Side-chain edits in a minibinder against a MarR-type protein

The target is a bacterial HTH marR-type domain-containing protein.

Target sequence: MSPSSVKPSTARNQVNVIDLKKLDPLDDALALMYFGWRGMTRAADEYLATVGLSRVHHRILYAVLRGDGITMSDLLAILQISKQALHRPMKQLLDEGYVAVKRDPARHRFKILELTPAGRTVERIASGHERKIMARAFKKAGAGSQAAWSAVMAEAARD

Starting binder sequence: PLDIEKLTDEQLKRAIKAAYAKLFLLSMEIYNTFDEDEELKEQKREMERLADRLEEEKKRRFE

Predicted complex (target, then binder):
């Protein structure tokens, strides 16, 4: 949990957050990231809303599914978030029957997270929307575009 | 404060691109804080309103 420690400003008409003296030519690439990200996530987010969930719930479902028997501590490390940030969305997923907790069959003193059949269905449909958009984009951009995109994204992701 | 009507055409076009670049960065920071930071969300809403005003001015000048 990271509640704002800064009180809201009473001078809300301070909209001068763009420094015209420091415009960067790479802003074109960043602006495209904004529209690309919106385009990639929109259909998945619309689907998630029909079942009362949001992007953050999908992140949890995805990590639990791909982690294949992870603990709560593993999940926090994967998502790189605080326990407080996870609390509300995880509680909803547990209460509504998308995620279950069970004992690890190999290490009986540990509890692990699993998706229920309902959770698997939601995750599959949401990810399917995202994959569909990406596949269409790479096909339209032509041969080599996915490899080039992957190289750029891998370098941007490097620590 | 930014006076949109006094921007040159070039400044206006660059300001629009900068606004969307900032929106991307805010969107990622909100994503990375798991949508829990209300100040970041307010900053994003303010930038969206600014982007809307810039787009309105662009439409007025070039349409």

All structures and binding outcomes here are computed predictions, not experimental measurements.

1. Binder Tyr31, in helix 1, rests against target Arg55 and Arg59 and hydrogen-bonds to the latter. Is Y31D predicted to be affinity-enhancing, affinity-reducing or affinity-neutral? Result: Affinity-neutral in the model, so the starting design remains the current lead. Aspartate could in principle pair with an arginine, but the candidate's placement is too uncertain to show this.

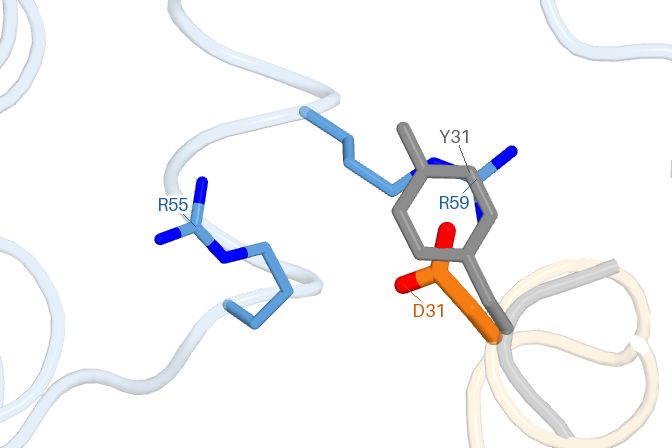
Y31D beside target Arg55 and Arg59, with the old side chain gray, the new one orange and the target's residues blue. Here and below, any dashes link polar atoms that lie close in one sampled model; only those that persist from model to model count as bonds in the text.

2. Binder Ala21, in helix 1, sits against target Asp27 and Leu30. Up, down or flat: predicted binding after A21M? Result: Down, and the edit is dropped. No reliable pose emerges, though a plausible reading is that methionine is too long for the space alanine occupies.

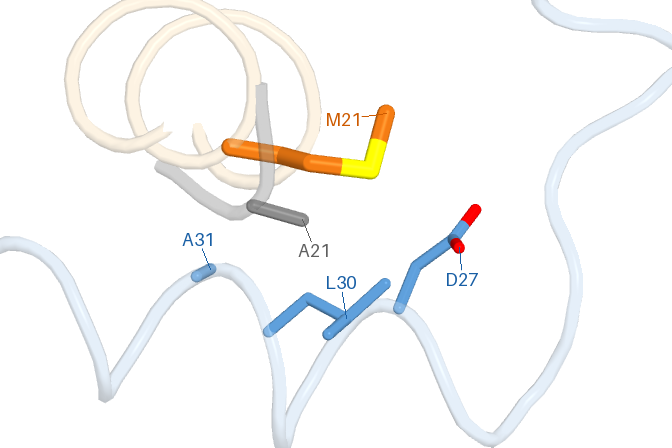
A21M with target Asp27, Leu30 and Ala31.

3. Binder Leu7, in the opening loop, grazes target Leu20. Would you expect L7I to make a better or a worse binder? Result: Neither; it is predicted to stay comparable, and Leu7 is kept. The new contacts are uncertain, but moving a branch within a hydrophobic side chain may matter little at so light a contact.

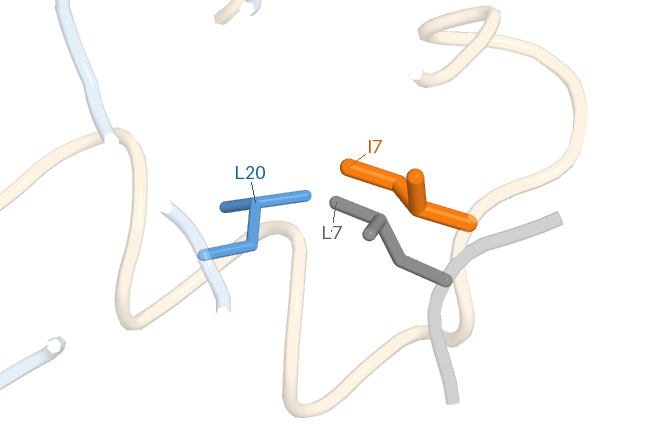
L7I with target Leu20.

4. Binder Phe34, in the loop between the helices, nestles among target Val56, Arg59, Ile60, Leu79, Ile81, Ala85 and Pro89. Binder Pro1 and Glu39 brush target Asn16 and Ser4 respectively, while binder Glu46 has no lasting contact. Does predicted binding rise after P1L+F34K+E39Q+E46R? Result: No, it falls, and the current lead stands. The candidate cannot be placed reliably. Putting a charged lysine into a largely hydrophobic pocket beside an arginine is the likeliest cause, although the edits are not separated.

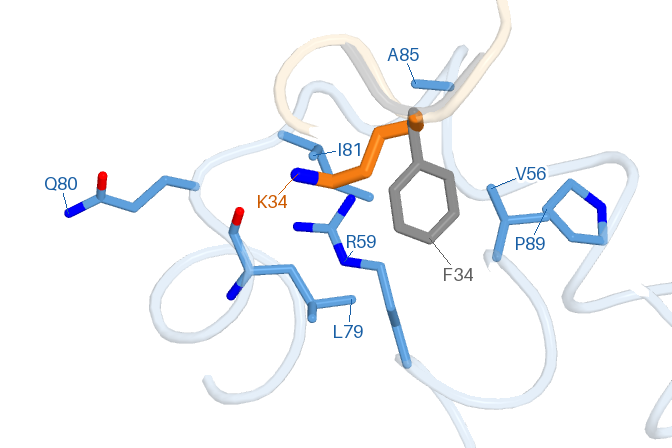
F34K with target Val56, Arg59, Leu79, Gln80, Ile81, Ala85 and Pro89.

5. Binder Pro1, at the tip of the opening loop, only just reaches target Asn16. Is P1N predicted to be an improvement on the current lead? Result: No, roughly equal, so proline stays. Asparagine offers hydrogen-bonding groups, but there is no dependable pose to show them in use. A mobile chain end may be fairly indifferent to the swap.

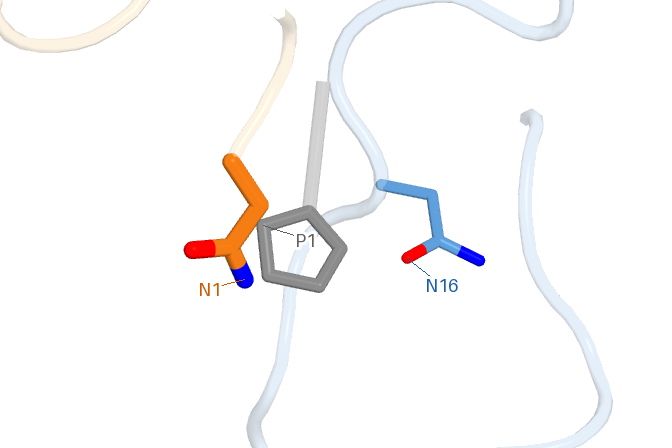
P1N with target Asn16.

6. In the binder's opening loop, Pro1 skims target Asn16 and Leu2 lies against target Leu20. In its first helix, Arg14 leans on target Leu23, and Thr33 has no regular partner. How would you categorise the predicted effect of P1M+L2I+R14K+T33N on affinity: enhancing, reducing or neutral? Result: Affinity-neutral as computed, and none of the edits is kept. The binding geometry is unresolved. L2I and R14K preserve hydrophobicity and positive charge respectively, which may explain why so little changes.

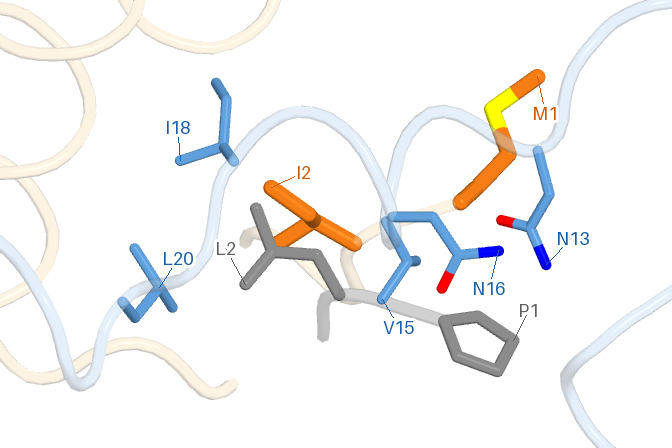
P1M+L2I with target Asn13, Val15, Asn16, Ile18 and Leu20.

7. Binder Leu54, in helix 2, makes glancing contact with target Ile18. Is modelled binding up, down or flat after L54F? Result: Flat, leaving the current lead in place. The phenylalanine finds no consistent contact, and the binder shifts. Binder Glu36 gains a salt bridge with target Arg88, while binder Leu2 and Leu50 come away from target Leu20 and Ile18 respectively. The gain and the losses may offset each other.

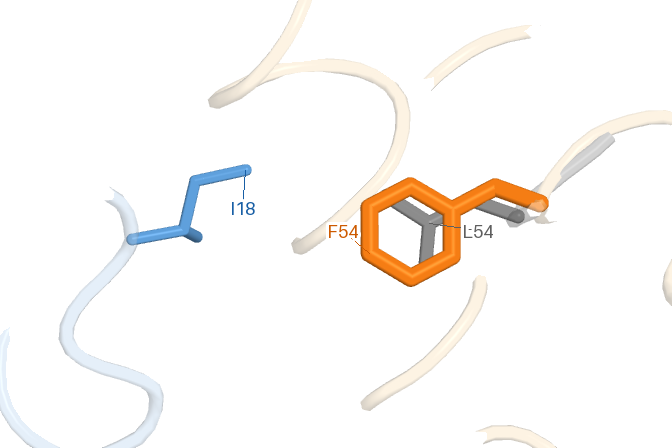
L54F with target Ile18.

8. Binder Ala18, in helix 1, lightly touches target Ile18, Leu23 and Asp27. Can you assess whether A18V makes a better or a worse binder? Result: A worse binder, by prediction, so alanine stays. The model settles on no clear pose. Valine branches close to the backbone and may crowd these target residues; it also favors a helix less than alanine does.

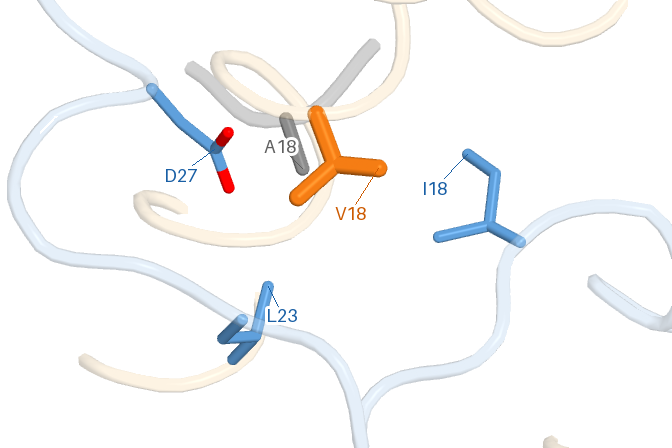
A18V with target Ile18, Leu23 and Asp27.

9. Binder Ala15, in helix 1, is in faint contact with target Ile18, Leu20 and Leu23. Does computed binding rise after A15V? Result: Yes, it rises, and this candidate becomes the current lead. Val15 holds no steady contact with the target, so the contacts do not explain the gain. An indirect effect through the binder's own packing is possible.

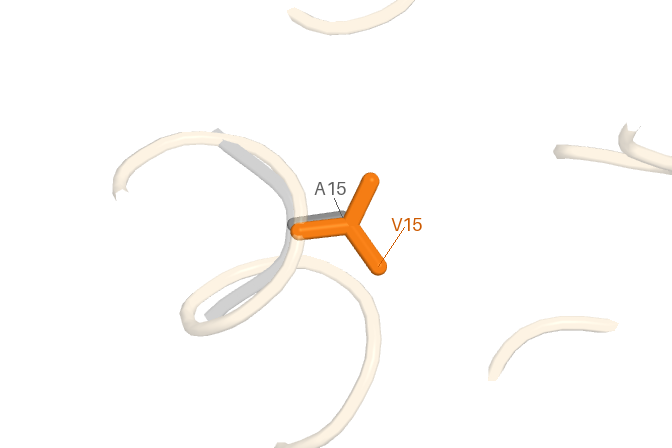
A15V, with no target residue near enough to be drawn.

10. Binder Leu23, in helix 1, presses against target Tyr34. Is L23M predicted to improve on the current lead, which now carries A15V? Result: No, a step backward, and the edit is set aside. Methionine still meets target Tyr34, but the binder changes position. The longer, more flexible side chain may fit less comfortably against the ring.

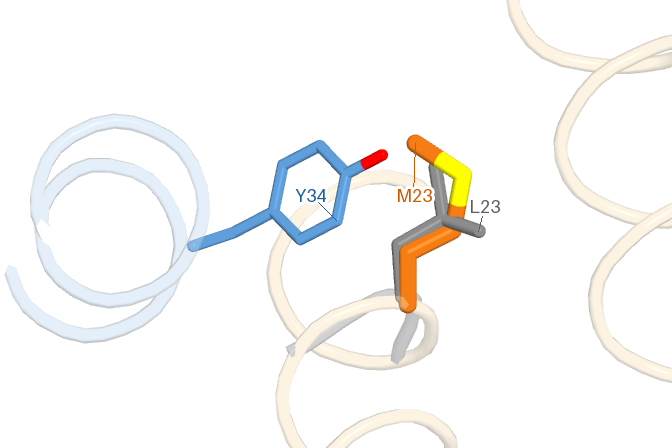
L23M with target Tyr34.

11. Binder Leu25 in helix 1 and Glu55, Glu57 and Lys58 in helix 2 all lack sustained target contacts. Is L25Y+E55Q+E57V+K58Y expected to enhance affinity, reduce it or be neutral? Result: Affinity-reducing in the prediction, so the current lead holds. Binder Tyr25 now reaches target Leu30, and binder Val15 meets target Leu20, but these added contacts do not account for the decline. Removing three charged residues might unsettle helix 2, though no single edit can be blamed.

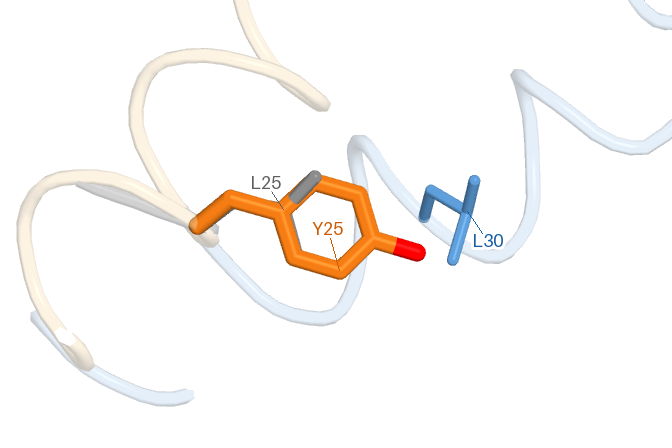
L25Y with target Leu30.

12. Binder Leu23 still lies against the ring of target Tyr34 in the current lead. Up, down or flat: predicted binding after L23R? Result: Down, by a large margin, and leucine is retained. No trustworthy pose remains. Together with L23M, this suggests that long side chains suit the position poorly, and arginine may add the cost of burying a charge near target Arg38.

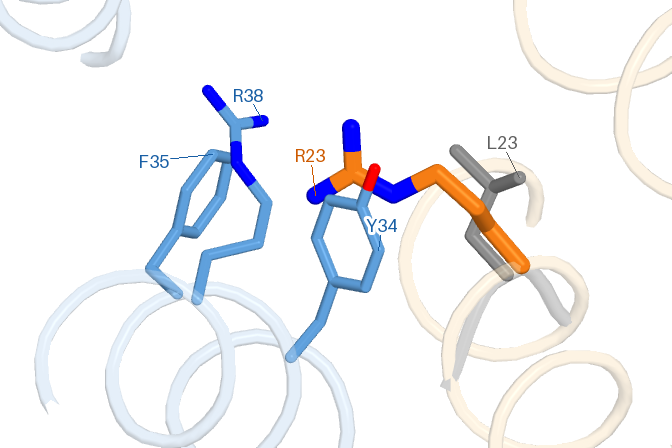
L23R with target Tyr34, Phe35 and Arg38.

13. Binder Ser27, in helix 1, only brushes target Tyr34 in the current lead. Would you judge that S27T gives a better or a worse binder? Result: A better binder, the model predicts, and S27T joins A15V in the current lead. Thr27 sits against target Trp37, a contact serine also makes in the starting design. Threonine keeps the hydroxyl and adds a methyl group, which probably offers the indole ring more nonpolar surface.

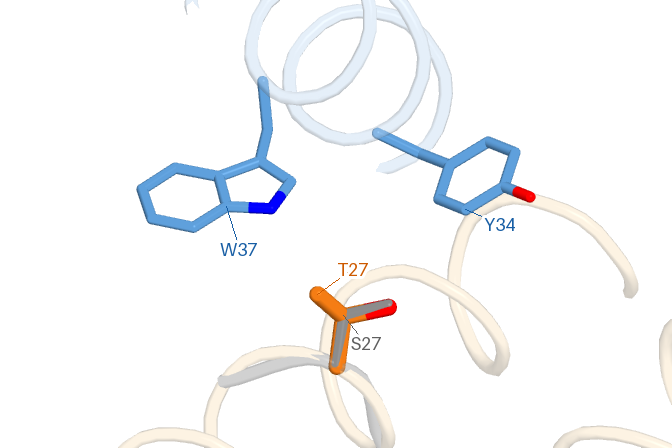
S27T with target Tyr34 and Trp37.

14. Binder Glu36, in the loop between the helices, rests on target Ala85. Does predicted binding rise after E36Q? Result: Yes, it rises, and E36Q is carried forward with A15V+S27T. Gln36 touches the same alanine. Glutamine has much the same shape without the charge, so it may be easier to shield from water beside a nonpolar residue.

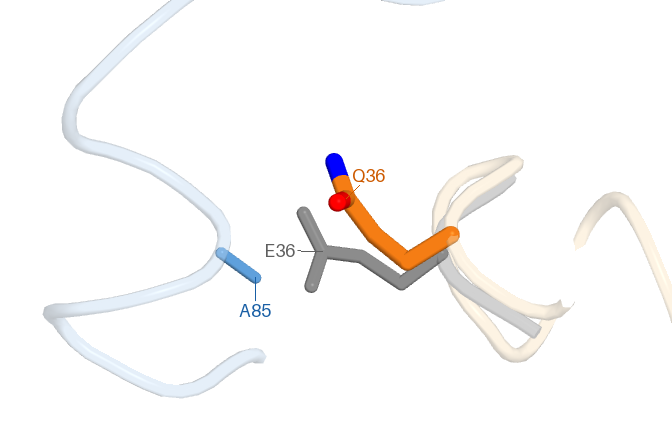
E36Q with target Ala85.

15. Binder Ala18 is now seated against target Ile18. Is the A18L candidate predicted to be an improvement on the current lead? Result: No, a large step backward, and it is discarded. Leu18 keeps no stable target contact and the binder moves, parting binder Leu7 from target Leu20 and binder Ala21 from target Asp27. As with A18V, the likely lesson is that this position has room only for a small side chain.

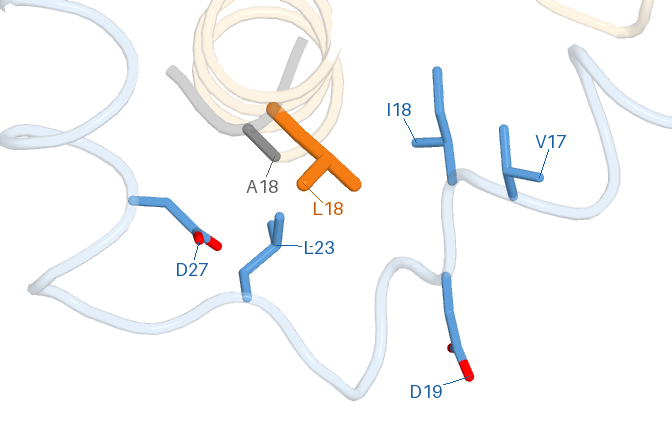
A18L with target Val17, Ile18, Asp19, Leu23 and Asp27.

16. Binder Met47, in helix 2, has no persistent target contact in the current lead. Which describes the predicted effect of M47L: affinity-enhancing, affinity-reducing or affinity-neutral? Result: Affinity-neutral as modelled, so methionine stays. Leu47 just grazes target Val17, presumably too lightly for this exchange of hydrophobic residues to matter.

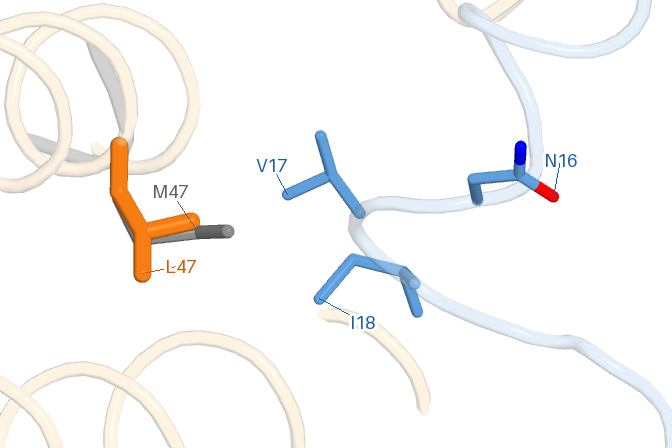
M47L with target Asn16, Val17 and Ile18.

17. Along the binder's first helix, Tyr20 covers target Ala31, Tyr34 and Phe35; Leu23 meets target Tyr34; and Phe24 lies on target Leu30, Met33 and Tyr34. Binder Glu46, in helix 2, has no steady partner. Is predicted binding up, down or flat after Y20W+L23A+F24M+E46L? Result: Up, and all four edits enter the current lead. Trp20 and Ala23 keep their predecessors' partners, Met24 contacts target Met33, Tyr34 and Trp37, and Leu46 skims target Ser9 and Thr10. Elsewhere, binder Glu48 now touches and hydrogen-bonds to target Tyr34, binder Pro1 settles on target Asn16, and binder Met28 leaves target Trp37. A broader ring, a smaller neighbor and a flexible methionine may together fit better around target Tyr34, but no edit can be credited alone.

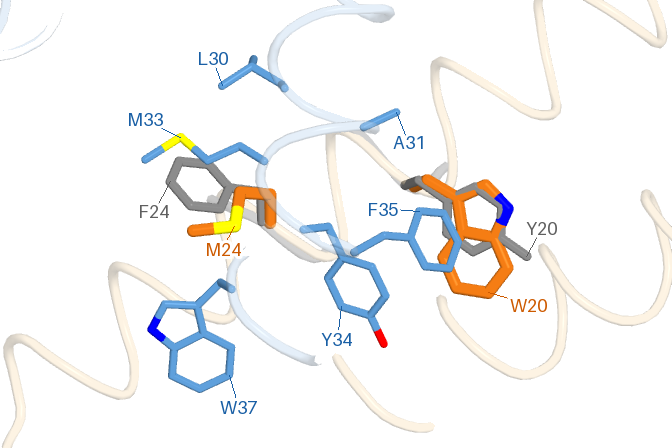
Y20W+F24M with target Leu30, Ala31, Met33, Tyr34, Phe35 and Trp37.

The best design overall is candidate 17, which carries A15V+Y20W+L23A+F24M+S27T+E36Q+E46L. It ranks far above the starting design in the predictions, and its interface is modelled with confidence.

Final binder sequence: PLDIEKLTDEQLKRVIKAAWAKAMLLTMEIYNTFDQDEELKEQKRLMERLADRLEEEKKRRFE

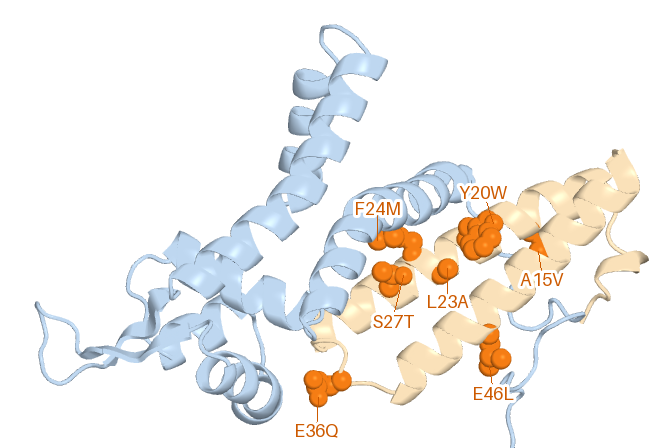
The whole final complex, with the target pale blue, the binder pale orange and the side chains that differ from the start as orange spheres.

Against this target, the predictions favor a largely nonpolar face on binder helix 1, laid along the target helix that holds Leu30, Met33, Tyr34, Phe35 and Trp37. The best binder has an aromatic ring at position 20, alanine at 23 and a flexible hydrophobic residue at 24, choices supported only as a group with Leu46. Threonine at 27, against target Trp37, is favored as a single edit. So are uncharged glutamine at 36, beside target Ala85, and valine at 15, whose role is unexplained.

Around that core, binder Phe34 occupies the mostly hydrophobic pocket that includes target Val56, Ile60, Leu79 and Ile81, and binder Lys17 forms a salt bridge with target Asp28. Binder Leu2 and Ile4 make backbone hydrogen bonds to target Val15 and Asn13, while hydrophobic binder residues cover target Leu20 (Leu2 and Leu7) and target Ile18 (Met47 and Leu50). The single edits tried at binder positions 1, 7, 31, 47 and 54 make little predicted difference.

The predictions argue against enlarging binder Ala18 or Ala21, against long side chains at binder position 23, especially arginine, and, more tentatively, against replacing binder Phe34 with a charged residue.